User: The target is an FeS cluster biogenesis domain-containing protein from a Bacteroidales bacterium.

Target sequence: MENHSTKTGGFRVSDQAAEKFKEIIDSMEERPAGVRIYNASGCCGASVQMELAEGLRPGEMEVDVEGVPFFVASDFLPELSPVTIDFTDGGFRLLGFHKSEGCCGGH

Starting minibinder sequence: GLEFSVTKSGNLVMVSVFIDDLERPVTVEVRLRLKDGRTPTINYEQDVDGNPVMVLFQDVDPDDVRSVTVRVRPN

Model: Every structure and outcome here comes from computational prediction, with no affinity measured.

User: What happens when binder Gln58 goes to Phe?

Model: This substitution is predicted to diminish binding sharply. Gln58, on the binder's fifth strand, hydrogen-bonds to Lys20 in a target helix. A phenyl ring cannot make that bond, which may explain why the candidate has no reliably modelled position on the target.

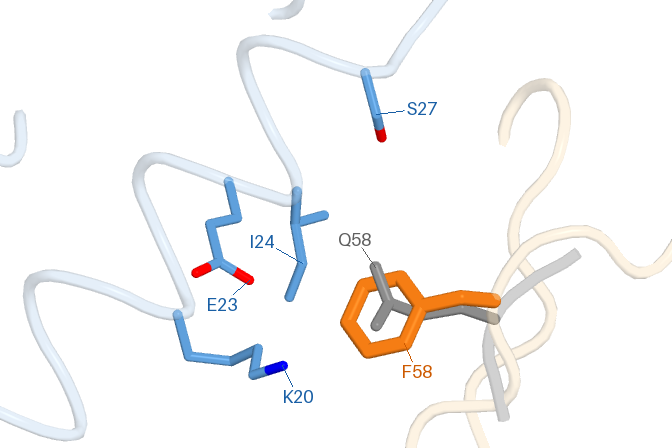
Gln58 to Phe near target Lys20, Glu23 and Ile24, with the old side chain gray, the new one orange and target residues blue. These views use one predicted model apiece and draw its polar contacts as dashes; the text counts only contacts that most of the models share.

User: And Leu56 to Phe, on the same strand?

Model: Predicted binding diminishes. Leu56 rests against target Lys20 and Ile24 and shares a backbone hydrogen bond with Gly90. Phe keeps Ile24 and reaches Phe92, but gives up Lys20 and the backbone bond. Binder Thr7 and Ser9 also lose touch with target Glu51 and Leu52, suggesting that the larger ring shifts the binder.

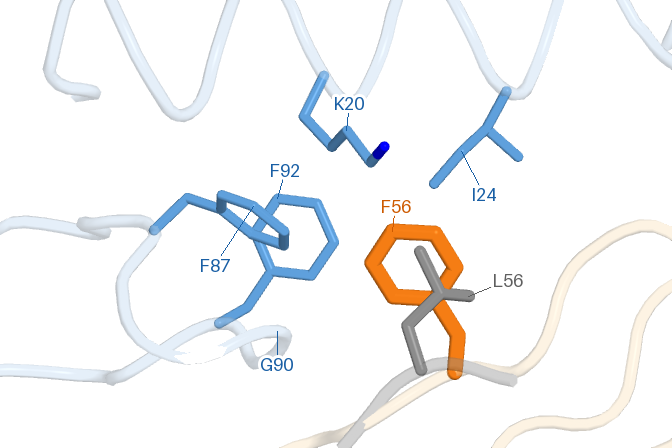
Leu56 to Phe among target Lys20, Ile24, Gly90 and Phe92.

User: What about Pro52 to Leu with Val55 to Arg?

Model: The pair is predicted to diminish binding greatly, and no dependable complex emerges. Pro52, in the loop before the fifth strand, lies against target Leu94 and Phe97 and forms a backbone hydrogen bond with Leu94. Val55 only grazes target Gly90 and Gly91. Losing proline's rigidity could matter, as could adding a bulky charge, but the effects cannot be separated.

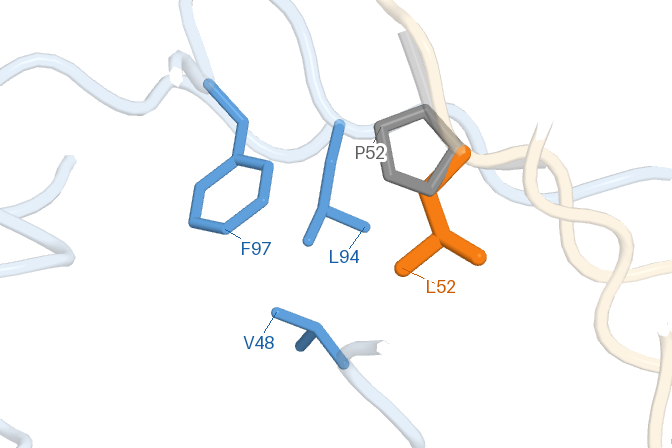
Pro52 to Leu beside target Val48, Leu94 and Phe97.

User: Suppose Pro52 to Leu comes with Glu45 to Ile instead.

Model: That too is expected to diminish binding heavily. Leu52 touches target Val48, Leu94 and Phe97 but lacks the backbone bond to Leu94. On the binder's fourth strand, Ile45 trades a backbone hydrogen bond to target Arg93 for packing against Gly90 and Gly91. Binder Ser16 gains a bond to the target's Val48 backbone, while Thr7, Ser9 and Asn51 lose contacts. The added hydrophobic contact apparently does not make up for the rearrangement.

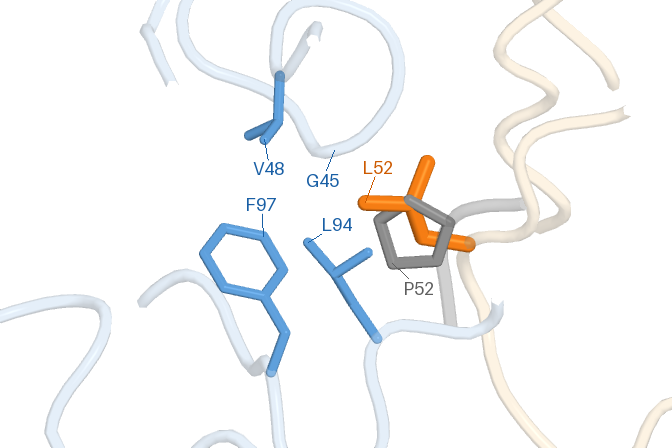
Pro52 to Leu with target Gly45, Val48, Leu94 and Phe97.

User: How do Phe18 to Ile and Val55 to Asn fare together?

Model: Predicted binding stays about level, so the parent sequence stands. On the binder's second strand, Phe18 leans on target Lys99, whereas Ile meets Ser47. Asn55 skims target Gly90 and Gly91 just as Val does. Neither original side chain seems essential.

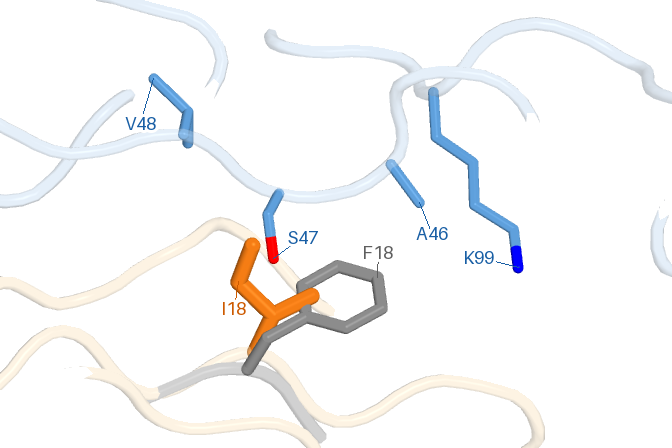
Phe18 to Ile near target Ala46, Ser47 and Lys99.

User: What does Met54 to Arg do?

Model: It is predicted to diminish binding severely, leaving the binder's placement uncertain. Met54, on the fifth strand, nestles among target Val48, Gln49, Met50 and Leu94, with its backbone hydrogen-bonded to Phe92. Burying a charge in this largely hydrophobic pocket is probably costly.

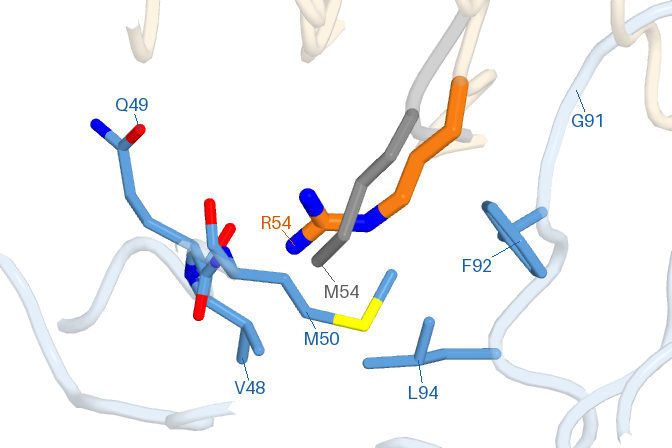
Met54 to Arg, overlaid on the parent pose, among target Val48, Met50, Phe92 and Leu94.

User: And Glu3 to Thr combined with Gln58 to Phe?

Model: Computed binding diminishes steeply, with no trustworthy arrangement of the complex. Glu3, on the binder's first strand, has no consistent target contact to lose. Phe58 alone gives a similar result, so removing the bond to target Lys20 may be explanation enough.

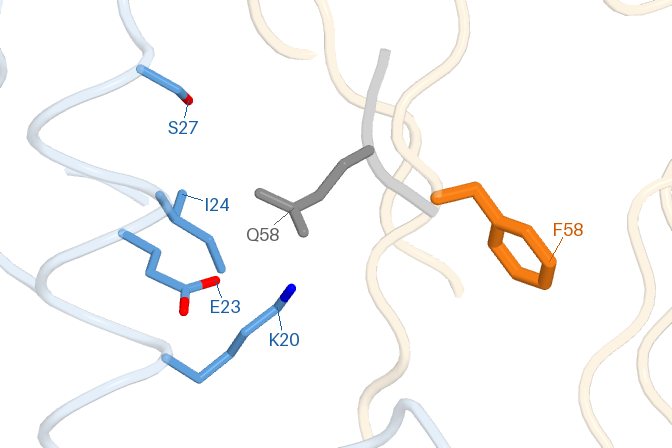
Gln58 to Phe alongside target Lys20, Ile24 and Ser27.

User: What about Pro52 to Lys with Leu56 to Phe?

Model: Together they are predicted to diminish binding drastically, and the model cannot place the binder with confidence. Phe56 alone is less damaging, which suggests that Lys52 adds to the harm, perhaps by putting a flexible, charged chain where proline meets target Leu94 and Phe97.

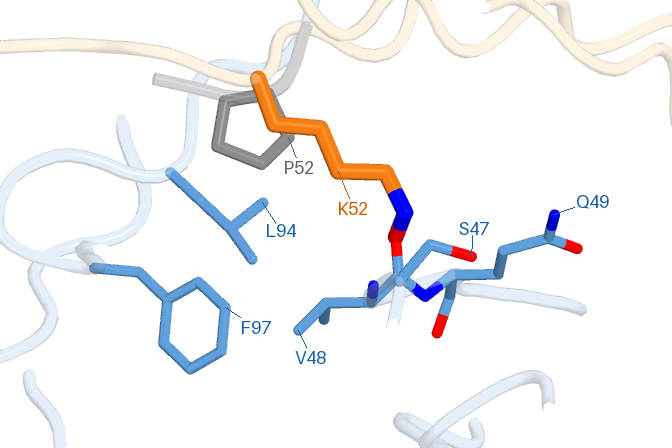
Pro52 to Lys near target Val48, Leu94 and Phe97.

User: Does Glu3 to Asp make a difference?

Model: Hardly any, in predicted binding. Glu3 has no steady partner, and the shorter Asp merely brushes target Ala46, as befits a position at the rim. The parent sequence stays.

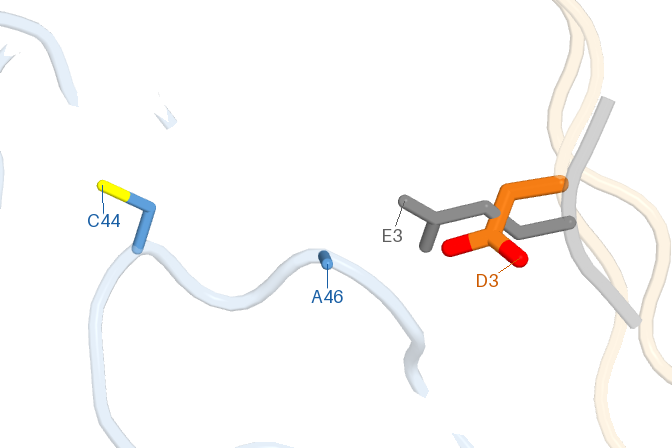
Glu3 to Asp near target Cys44 and Ala46.

User: And Ser5 to Thr, further along that strand?

Model: Binding is predicted to remain much the same. Thr preserves the hydroxyl and the hydrogen bond to Gln49 on a target strand. It also packs against Gln49, with no evident benefit, so Ser5 is retained.

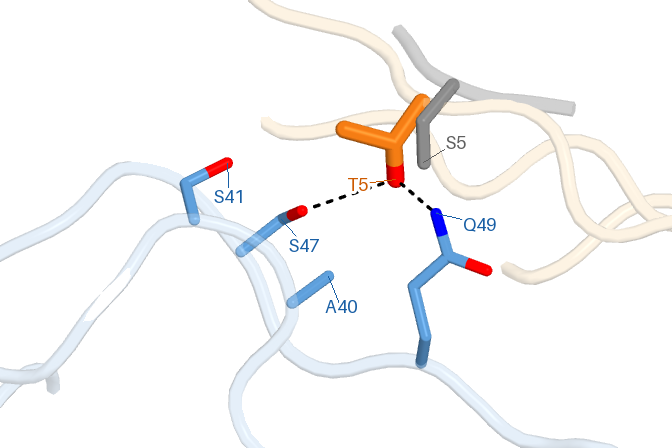
Ser5 to Thr beside target Ser47 and Gln49.

User: What comes of Pro52 to Glu with Gln58 to Asn?

Model: This candidate is predicted to diminish binding greatly and has no credible bound position. Glu52 would bring a charge to target Leu94 and Phe97, while Asn58 keeps an amide but may be too short to reach Lys20. Either could be responsible.

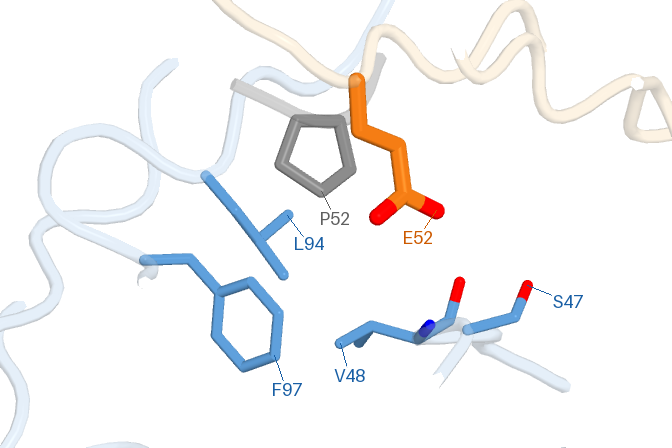
Pro52 to Glu, overlaid on the parent pose, near target Val48, Leu94 and Phe97.

User: How about Met54 to Phe?

Model: That substitution is predicted to boost binding, and the candidate becomes the parent sequence. Phe retains methionine's contacts with target Val48, Gln49, Met50 and Leu94, plus the backbone bond to Phe92, and now packs against Phe92 as well. Binder Ser16 also gains a hydrogen bond to target Gln49. The rigid aromatic ring likely fills the pocket more completely.

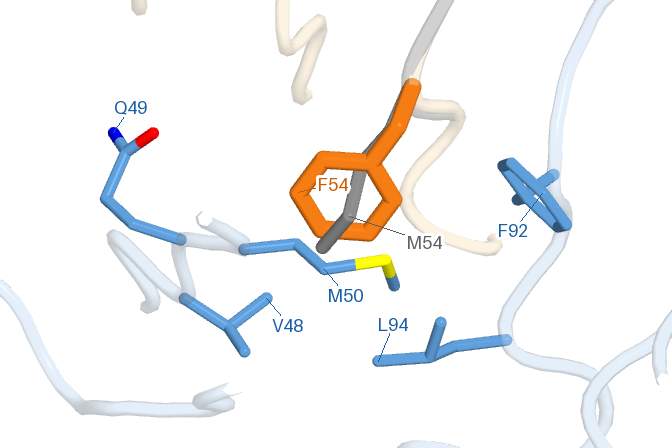
Met54 to Phe among target Val48, Gln49, Met50, Phe92 and Leu94.

User: From that parent, what about Glu45 to Asp with Phe54 to Asn?

Model: Expected binding diminishes sharply, and no convincing complex forms in the model. Small, polar Asn would leave the pocket around target Met50, Phe92 and Leu94 underfilled. That is the likelier cause, although Asp45 could also disturb the contact with target Arg93.

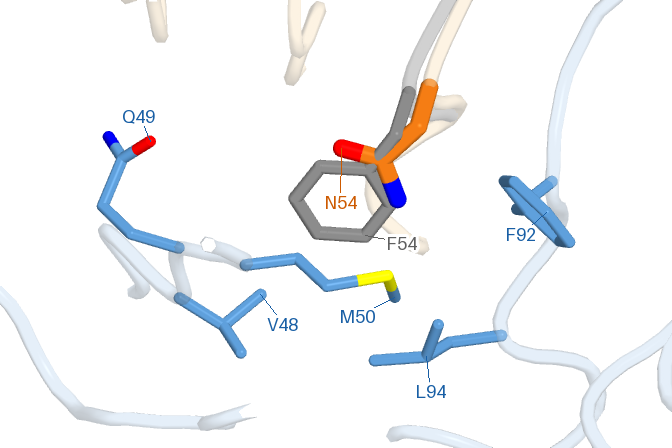
Phe54 to Asn, overlaid on the parent pose, among target Val48, Met50, Phe92 and Leu94.

User: What if binder Asp20 goes to Glu?

Model: Predicted binding holds steady. Asp20, on the second strand, forms a salt bridge with Lys99 in a target loop, and Glu does the same. Either length appears to serve, and the parent sequence keeps Asp.

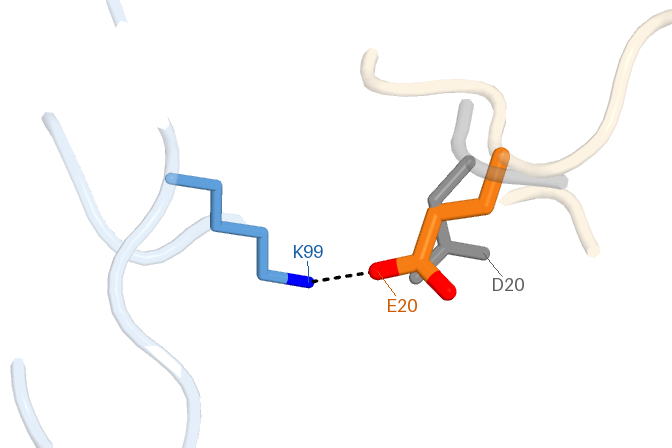
Asp20 to Glu beside target Lys99.

User: And Glu45 to Pro with Asn51 to Leu?

Model: This pair is predicted to boost binding, and both substitutions enter the parent sequence. In the binder's loop, Asn51 touches target Leu94 and Leu95, and Leu extends that packing to Arg93. Pro45 gives up the backbone bond to Arg93 and sits only lightly against it and Asp89, while binder Pro52 loses a contact with target Val48. Leucine's hydrophobic fit may outweigh those losses, or proline may stiffen the binder, but neither substitution appears alone.

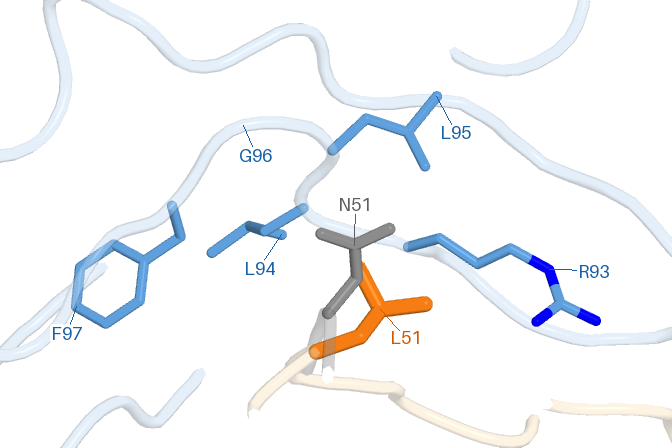
Asn51 to Leu against target Arg93, Leu94 and Leu95.

User: What does Glu3 to Lys do?

Model: It leaves predicted binding essentially unchanged, and Glu3 stays. Both side chains just graze target Ala46, so reversing the charge seems to matter little here.

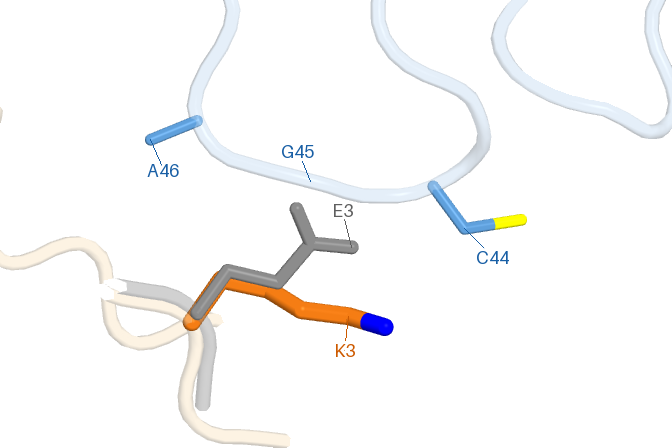
Glu3 to Lys near target Cys44, Gly45 and Ala46.

User: Which design is best overall, and what does this target want?

Model: The best carries Met54 to Phe, Glu45 to Pro and Asn51 to Leu. Together they are predicted to boost binding greatly over the start, with a confidently modelled interface.

Final sequence: GLEFSVTKSGNLVMVSVFIDDLERPVTVEVRLRLKDGRTPTINYPQDVDGLPVFVLFQDVDPDDVRSVTVRVRPN

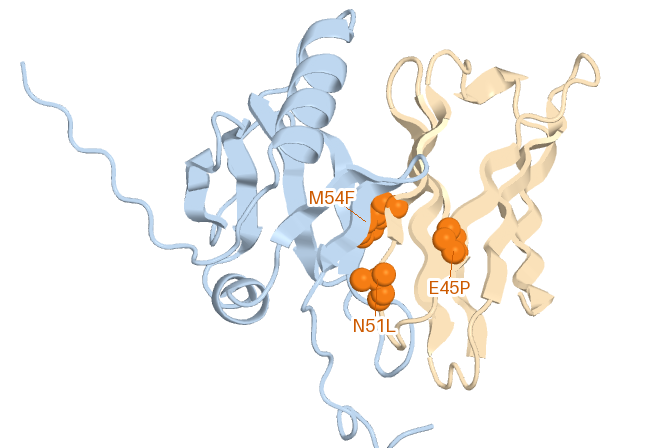
The whole final complex, with the target pale blue, the binder pale orange and side chains that differ from the start as orange spheres.

The predictions favor a binder whose fifth strand and preceding loop form backbone hydrogen bonds with target Gly90, Phe92 and Leu94. Binder position 54 anchors this stretch and prefers a large hydrophobic side chain, Phe over Met, in the pocket of target Val48, Met50, Phe92 and Leu94. Position 56 suits Leu against target Lys20 and Ile24, and position 58 suits Gln, which hydrogen-bonds to Lys20.

In the loop, the predictions favor Leu51 along target Arg93 to Leu95, accompanied by Pro45. Pro52 is worth keeping, since every candidate replacing it fares much worse, though always alongside another substitution. A small hydroxyl side chain at binder position 5 maintains the bond to target Gln49, while positions 3, 18 and 20 tolerate the changes tried. The things to avoid are charged or small polar residues at 54 and aromatic bulk at 56 or 58.